Reading a nanobody interface on a DUF4387 family protein

Let's begin with the surface that the nanobody covers: a helical patch, the edge of a neighboring strand, and the loops around them. It belongs to a DUF4387 family protein from Micromonosporaceae, and our sequence may be just one domain of it. Every structure and outcome here is computed, so the verdicts describe predicted interface quality and none has been checked by experiment.

The target: MSDIRSDCSTFRTRNAGAFLVSADMVFNTEEAYLKWRDSGVVNAEAIAELLRVDPATVQVIDYPSANAIKVTMPRRTVAGGPDDTDLDSAAQFVPLLSLRLP

The starting nanobody: QVQLVESGGGLVQAGGSLRLSCAASGRTFSIFGNAWFRQAPGKEREFVAAVFRDGRTDYADSVKGRFTISRDNAKNTVFLQMNSLKPEDTAVYYCAALDLIRTGGSLILTAYWGQGTQVTVSS

Co-folded model of the target and the binder:
Amino acid sequence: MSDIRSDCSTFRTRNAGAFLVSADMVFNTEEAYLKWRDSGVVNAEAIAELLRVDPATVQVIDYPSANAIKVTMPRRTVAGGPDDTDLDSAAQFVPLLSLRLP
Amino acid sequence: QVQLVESGGGLVQAGGSLRLSCAASGRTFSIFGNAWFRQAPGKEREFVAAVFRDGRTDYADSVKGRFTISRDNAKNTVFLQMNSLKPEDTAVYYCAALDLIRTGGSLILTAYWGQGTQVTVSS
Repeated sequence: MSDIRSDCSTFRTRNAGAFLVSADMVFNTEEAYLKWRDSGVVNAEAIAELLRVDPATVQVIDYPSANAIKVTMPRRTVAGGPDDTDLDSAAQFVPLLSLRLP
Repeated sequence: QVQLVESGGGLVQAGGSLRLSCAASGRTFSIFGNAWFRQAPGKEREFVAAVFRDGRTDYADSVKGRFTISRDNAKNTVFLQMNSLKPEDTAVYYCAALDLIRTGGSLILTAYWGQGTQVTVSS
């Protein structure tokens, strides 16, 4: 019934070194976080399919104290390199905005 | 606040074309990028296309080569040109405005959504 838009109004993105990026899905309430965590919808295989990366390179990490789920994956381009037009690779995470609970 | 209004949807036969528009209004529109998503009945909302401030684009595999996203910054309008339409393209199409807020060593990606426009492709 819910999609990520209603439960998670923002995504916090950042580099994790030169070769990795992460996005924190910060849920609006503890109730929303628990619902999404317990659903199992946010997993490495599903995220990798959505973002079109190798699932073996994706980590999904719970941060209950912040009501957040973190996704890490390889950066499309090396941070600070000549082809880098998105310093924190926020563009790579845009498809996550389509997540929803069944 | 940013208001987004989609238009250009409708009924079209397979093989046809449509051009969707998304006009932004309201407060000053500082935009990292724009995107289109779609949702067919009984299916999850799916990413379709994005265009970013630097001009780069990204497309879902299912629409590459058939759809083109573009942006007119002077009009605060984003477009989705949809060619070679298939019945499986039938959906409500939503536009999104993407904004970034720098906070310390990270960025917060924020999205604003339109109400959607129906596209129906008949066989």

Numbering runs sequentially along each chain, with no antibody scheme. At the start, the binder's F32, F37, F47, F52 and L98 cover the target's helical patch around A90, A91, V94 and L97. CDR3 pairs its backbone with the target's strand at F11 and T13, and CDR2 reaches the target's R52 and T85. All substitutions are in the binder, and each variant is compared with the baseline, the best design so far.

1. D54S+L109M leaves the calculation indifferent. In CDR2, serine gives up the aspartate's hydrogen bond to the target's T85. In CDR3, methionine keeps the backbone pairing with the target's F11 and adds side-chain contact with it. A loss and a gain may cancel, or neither may matter much. The starting design remains the baseline.

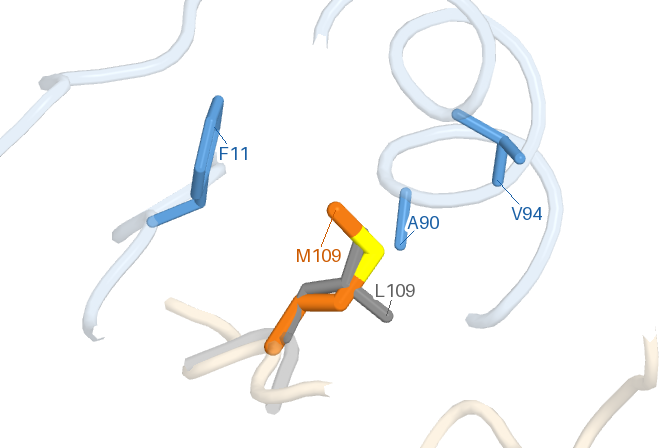
L109M beside the target's F11, A90 and V94, with the old side chain gray, the new one orange and target residues blue. In every panel, a dashed line is a polar contact in that particular model; a bond that most other predictions lack is treated as absent in the text.

2. S106G+T110N is favored by the calculation. Both sites are in CDR3. Glycine gives up the serine's contact with the target's R12, while asparagine, replacing a threonine that only skims the target's S9 and T10, hydrogen-bonds to its R5. That arginine also leaves the binder's W113 and is no longer near the like-charged R45. A polar partner for R5 and a more flexible loop are both plausible benefits, though we cannot separate them. This becomes the baseline.

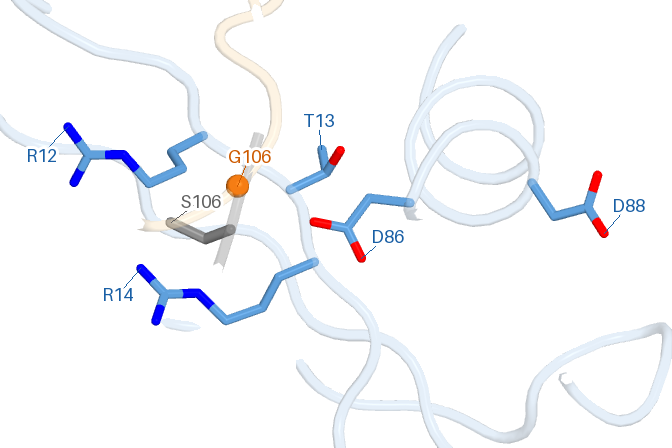
S106G with the target's R12, T13, R14, D86 and D88.

3. The calculation favors D54S on its own, and we carry it forward. In this baseline the CDR2 aspartate has no lasting target contact, and neither does the serine; the only other change is that the binder's F32 loses touch with the target's L87. The contacts don't explain the gain. Removing a negative charge near an acidic target loop might help, now that no hydrogen bond is sacrificed.

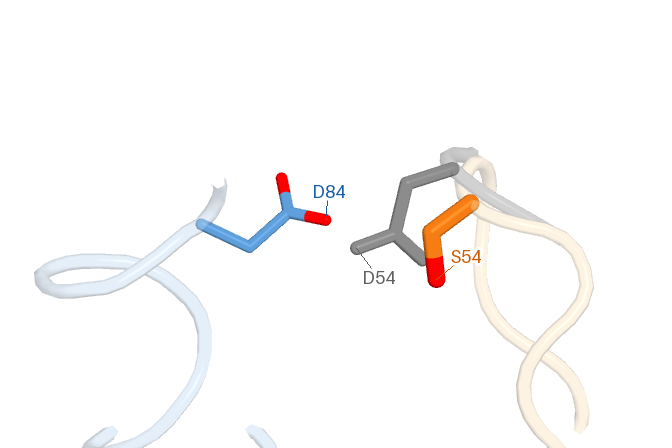
D54S and the target's D84.

4. D99E+L100V+T103D+A111P, all in CDR3, is favored and becomes the baseline. Position 99 makes no steady contact before or after. Valine at 100 rests on the target's L87, where leucine met A90. Aspartate at 103 turns a glancing contact with the target's R12 into a salt bridge, and proline at 111 nestles against R5 and L97, where alanine only brushed L97. The binder's F32 and F37 also regain the target's L87 and V94, respectively. Charge pairing and closer packing could both contribute, so the credit stays with the group.

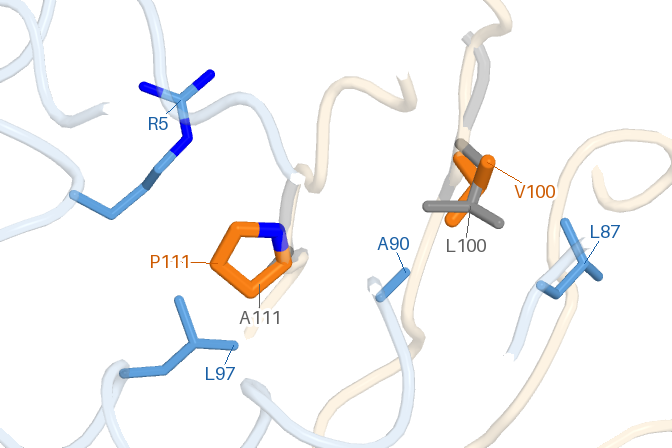
L100V and A111P among the target's R5, L87, A90 and L97.

5. With D103E, the calculation sees no real difference. Glutamate keeps the salt bridge to the target's R12, suggesting that this CDR3 site has room for a longer acid. The baseline keeps aspartate.

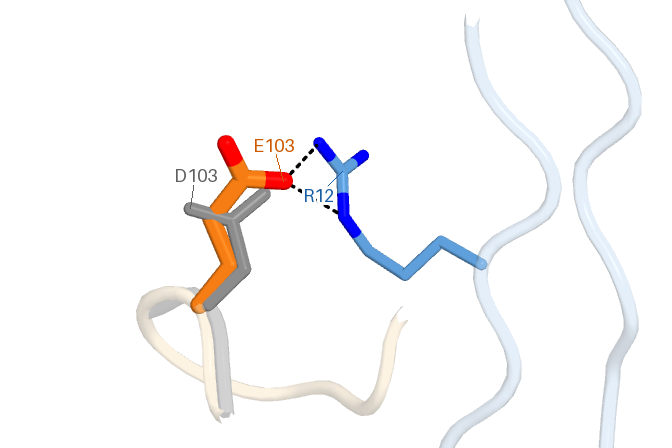
D103E and the target's R12.

6. D58E+D103E+G105W+L107R is strongly disfavored. In CDR2, position 58 loses its salt bridges to the target's R52 and R76, although the binder's D61 now pairs with R52. In CDR3, position 103 loses its bridge to R12, and tryptophan at 105 merely grazes R12 and R14. Arginine at 107 keeps the backbone bond to T13 but loses the leucine's contact with L87. Since D103E alone is harmless, suspicion falls on the other substitutions or on the combination.

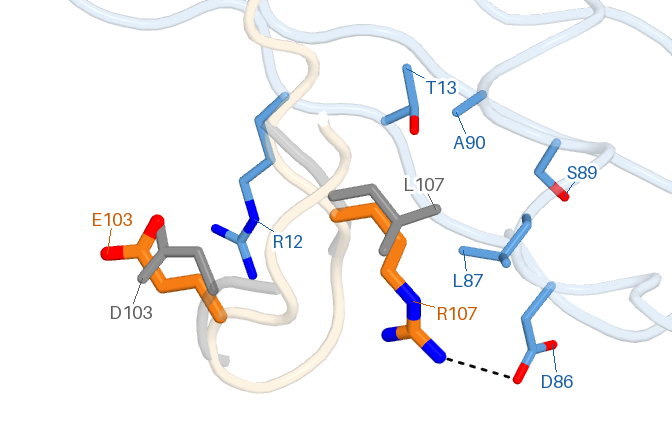
L107R and D103E with the target's R12, T13, D86, L87, S89 and A90.

7. For N34T+R56K+D103S+P111A, the result is a tie, and the baseline stands. Position 34 in CDR1 has no steady target contact either way, and lysine at 56 in CDR2 preserves the arginine's salt bridge to the target's D88. Serine at 103 trades the bridge to R12 for a hydrogen bond involving the backbone. Alanine at 111 gives up the proline's snug fit, and the binder's F37 and L109 lose the target's V94. In this combination, at least, both the acid at 103 and the proline are dispensable.

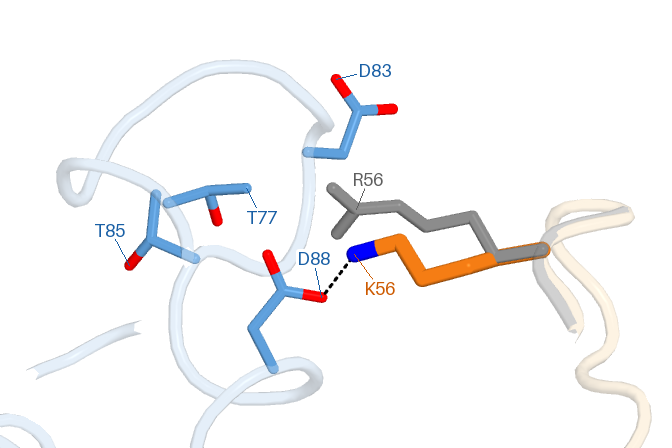
R56K near the target's T77, D83, T85 and D88.

8. L107T is disfavored by the calculation. The CDR3 backbone still bonds to the target's T13, but the shorter, more polar threonine loses contact with L87. Farther away, the binder's D61 slips off the target's R52. The leucine appears to do two jobs, pairing with the strand through its backbone and covering a hydrophobic neighbor with its side chain.

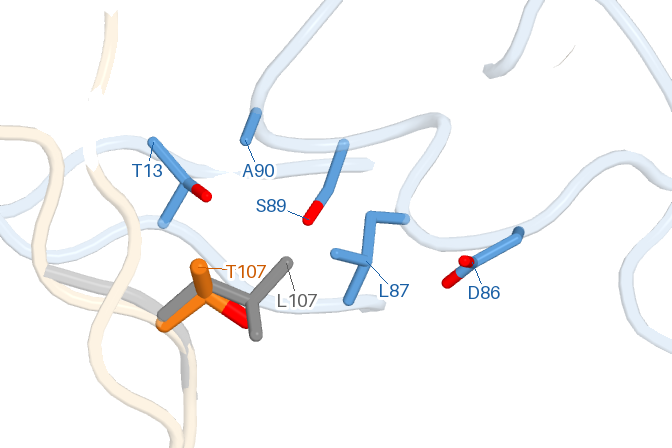
L107T with the target's T13, D86, L87, S89 and A90.

9. The calculation heavily disfavors A35S+F52M+V100Y+D103Q. Position 35 in CDR1 stays at the fringe of the target's V94. Methionine at 52 in CDR2 keeps A91 but exchanges V94 for D88. Tyrosine at 100 reaches both L87 and A90, while glutamine at 103 loses the bridge to R12. New contacts appear, including a hydrogen bond from the binder's S54 to the target's D88, yet F32 loses L87 and L109 loses V94. Disturbed packing over the helix is a plausible cause, with no single culprit established.

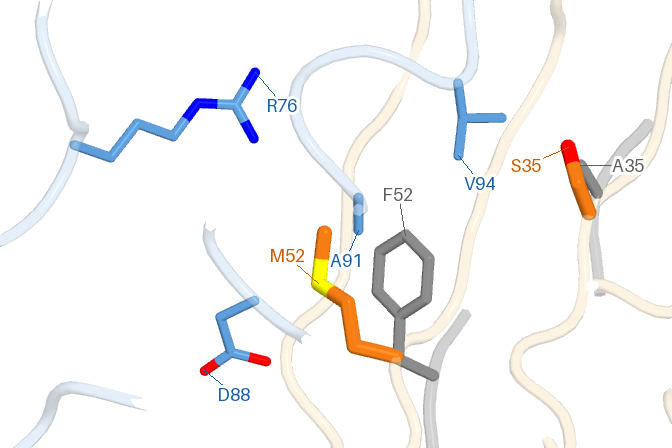
F52M and A35S with the target's R76, D88, A91 and V94.

10. P111S is sharply disfavored. Serine hardly reaches the target's R5 and L97, against which proline fits closely, and the binder's L109 and D61 lose V94 and R52, respectively. The binder's R56 also approaches the like-charged R76. Recall that alanine loses similar packing in variant 7 without a net penalty. Unless its companions compensate there, the trouble may be a polar hydroxyl beside the target's L97, or a changed loop shape.

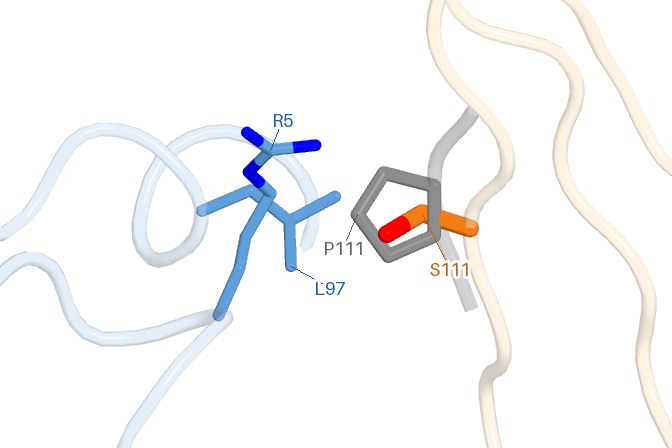
P111S beside the target's R5 and L97.

11. The calculation disfavors L98V. At the base of CDR3, valine keeps the leucine's contact with the target's V94 and adds L97, while the binder's L109 gains T13 and A90. But in the framework, F37 loses the target's L97, F47 loses V94 and D61 loses R52. The shorter, branched side chain seems to reseat its neighbors, so an extra local contact need not mean a better interface.

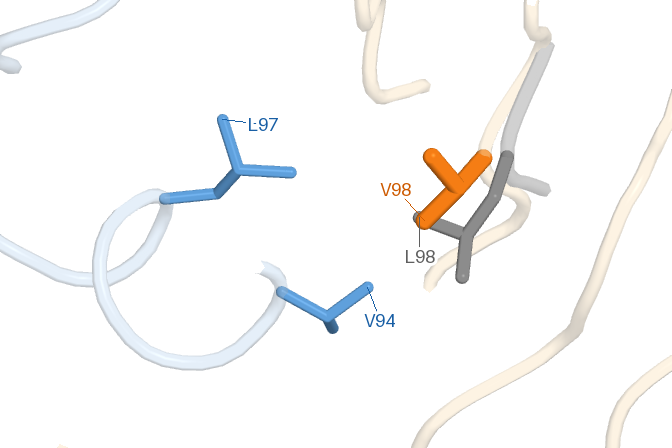
L98V with the target's V94 and L97.

12. I108N+N110D also comes out disfavored. Asparagine at 108 hydrogen-bonds to the backbone of the target's F11, where isoleucine makes only glancing contacts, and aspartate at 110 turns the hydrogen bond with R5 into a salt bridge. These look like gains, so the contacts don't account for the result. Perhaps the polar groups pay too much to shed water, or isoleucine better supports this extended stretch of CDR3.

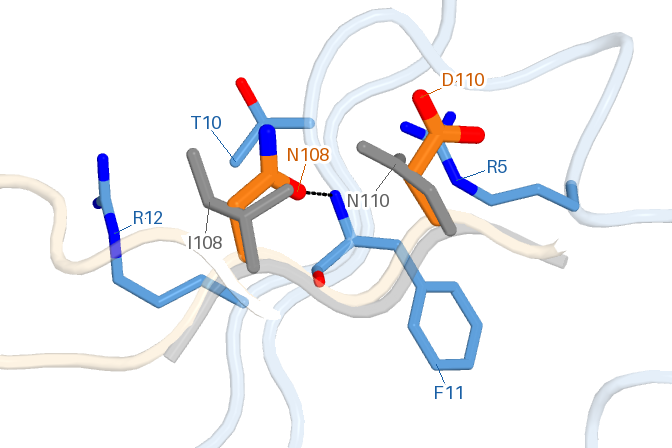
I108N and N110D with the target's R5, T10, F11 and R12.

13. F32Q+F52L+L107E+I108V is disfavored by a wide margin. Glutamine at 32 in CDR1 keeps the target's L87 but loses A90 and A91, and leucine at 52 exchanges V94 for L87. Glutamate at 107 retains the backbone pairing and hydrogen-bonds to S89, but lets go of L87. Valine at 108 settles against R12. The new contacts apparently cannot make up for thinner hydrophobic coverage, though we cannot apportion the loss.

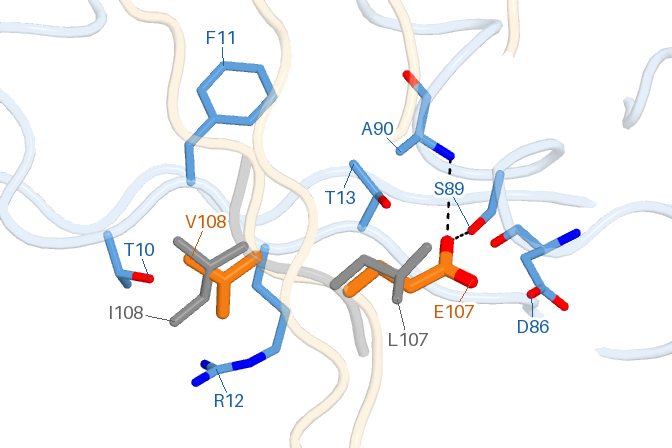
L107E and I108V with the target's T10, F11, R12, T13, D86, S89 and A90.

14. Y59M is neither favored nor disfavored. This CDR2 position hydrogen-bonds to the target's R52 through its backbone, which methionine does just as tyrosine does. The baseline is unchanged.

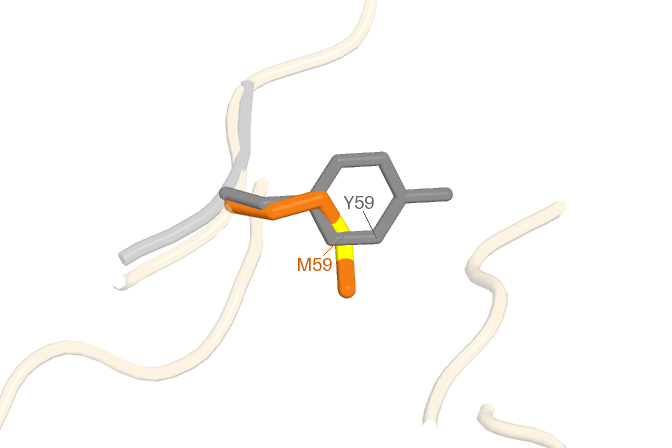
Y59M, with no target residue close enough to be drawn.

15. G106Q meets with disfavor in the calculation. Where glycine only skirts the target's strand, glutamine lies against R12 and R14 and hydrogen-bonds to R12. Meanwhile, the binder's D103 loses its salt bridge to that arginine. Variant 7 manages without the bridge, so this may be only part of the story; the CDR3 loop may also prefer glycine's small size and backbone freedom.

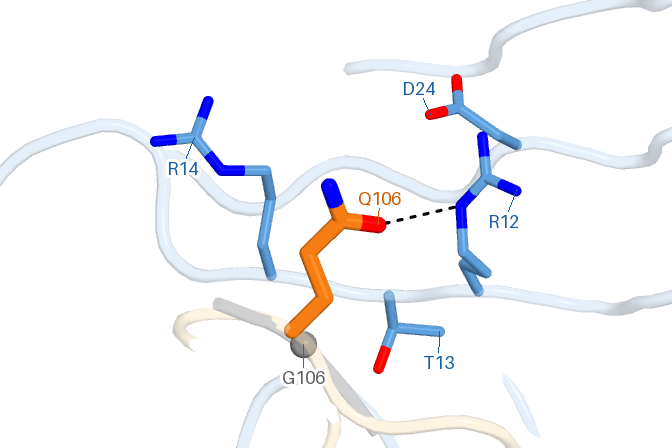
G106Q with the target's R12, T13, R14 and D24.

16. F32I is disfavored. The CDR1 phenylalanine spans the target's L87, A90 and A91, whereas isoleucine reaches only L87, just like glutamine in variant 13. Being hydrophobic seems insufficient here: the alanines present a low surface that a broad ring can cover.

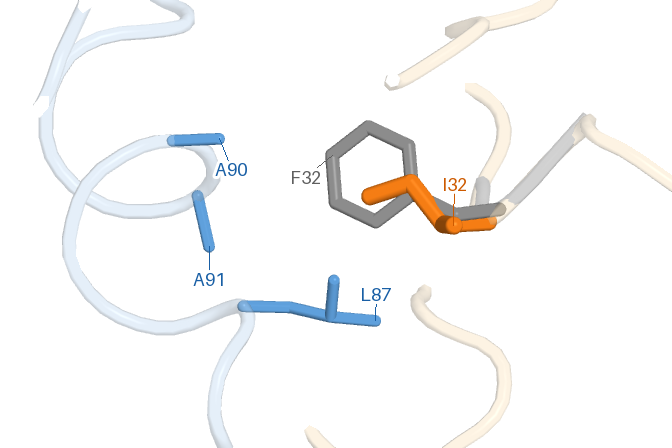
F32I against the target's L87, A90 and A91.

17. Y59D+G105H makes no appreciable difference, and neither substitution is kept. Aspartate at 59 preserves the backbone hydrogen bond to the target's R52, again suggesting that this side chain matters little. Histidine at 105 leans on the target's R12, where glycine only brushes R14, without a net benefit.

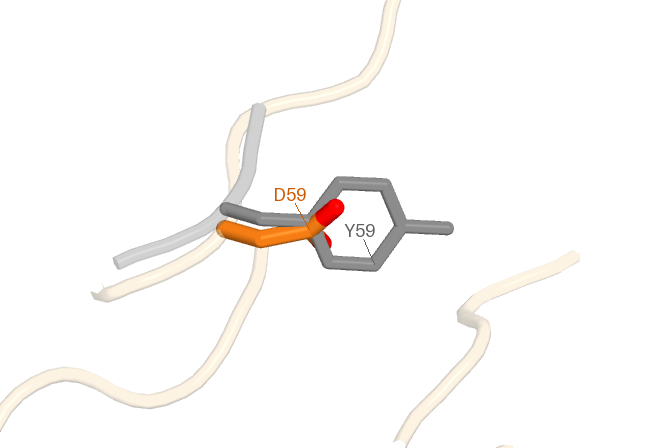
Y59D, which has no target residue near enough to show.

18. F52L+L109K is strongly disfavored, and the calculation finds no reliable bound arrangement, so we cannot describe new contacts. In the baseline, F52 covers the target's A91 and V94, while L109 makes backbone bonds to R5 and F11 and tucks its side chain among F11, V94 and L97. Burying a charge there would probably be costly, whereas nonpolar methionine is tolerated in variant 1. But F52L also appears in the strongly disfavored variant 13, so the lysine cannot take all the blame.

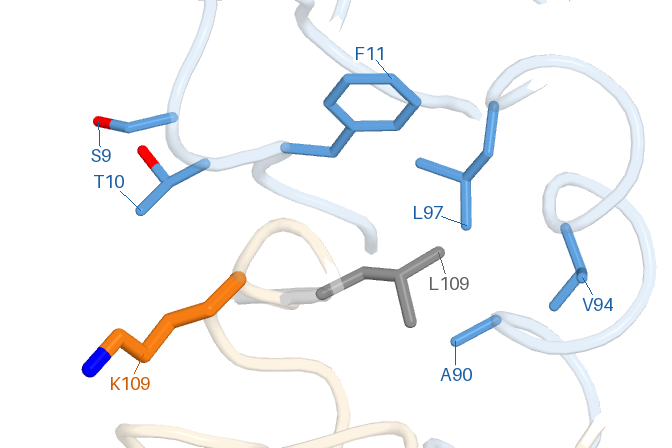
L109K with the target's S9, T10, F11, A90, V94 and L97.

19. The calculation disfavors D58E. The CDR2 aspartate bridges the target's R52 and R76; glutamate keeps only R52, and the binder's Y59 loses its backbone bond to that residue. The charge is the same, so the extra methylene probably misplaces it. Compare position 103, where the same substitution alone makes no difference.

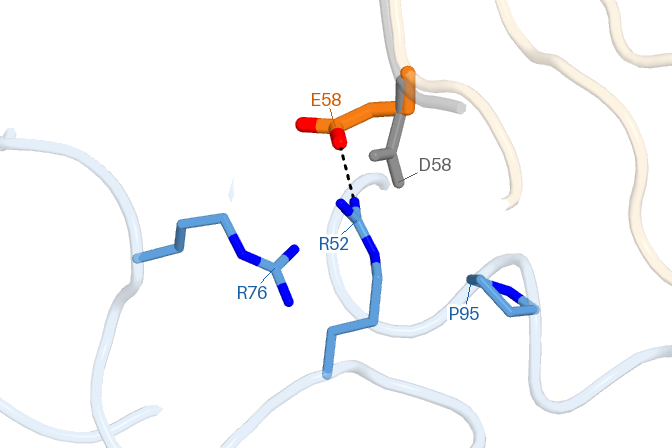
D58E with the target's R52, R76 and P95.

The best design overall is variant 4, carrying D54S+D99E+L100V+T103D+S106G+T110N+A111P. The calculation strongly favors it over the start and models its interface with confidence, though whether it really binds is unknown.

Its sequence: QVQLVESGGGLVQAGGSLRLSCAASGRTFSIFGNAWFRQAPGKEREFVAAVFRSGRTDYADSVKGRFTISRDNAKNTVFLQMNSLKPEDTAVYYCAALEVIRDGGGLILNPYWGQGTQVTVSS

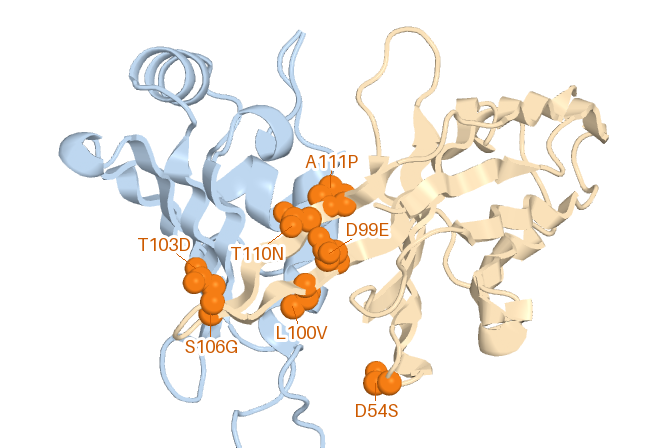
The final complex, with the target pale blue, the binder pale orange and side chains that differ from the start as orange spheres.

So what does this target want? Above all, the predictions favor well-fitted hydrophobic coverage of its L87, A90, A91, V94 and L97. On the binder, that means a broad ring at 32 and leucines at 98 and 107, supported by framework F37 and F47. Phenylalanine at 52 and a nonpolar residue at 109 also look worth keeping, although neither position is varied alone. Along the target's F11 and T13, the favored designs pair the backbones of 109 and 107 with the strand, and use glycine at 106 and proline at 111.

Around that core, the predictions favor aspartate at 58, the length that reaches both the target's R52 and R76, and serine over aspartate at 54 in the improved background. The best design also offers a positive charge at 56 to the target's D88, asparagine at 110 to R5, and an acid at 103 to R12, though 103 has some latitude, as does the side chain at 59. They argue against shrinking the core side chains or making them polar, against serine at 111 or glutamine at 106, and against adding a polar contact at the expense of the packing around it.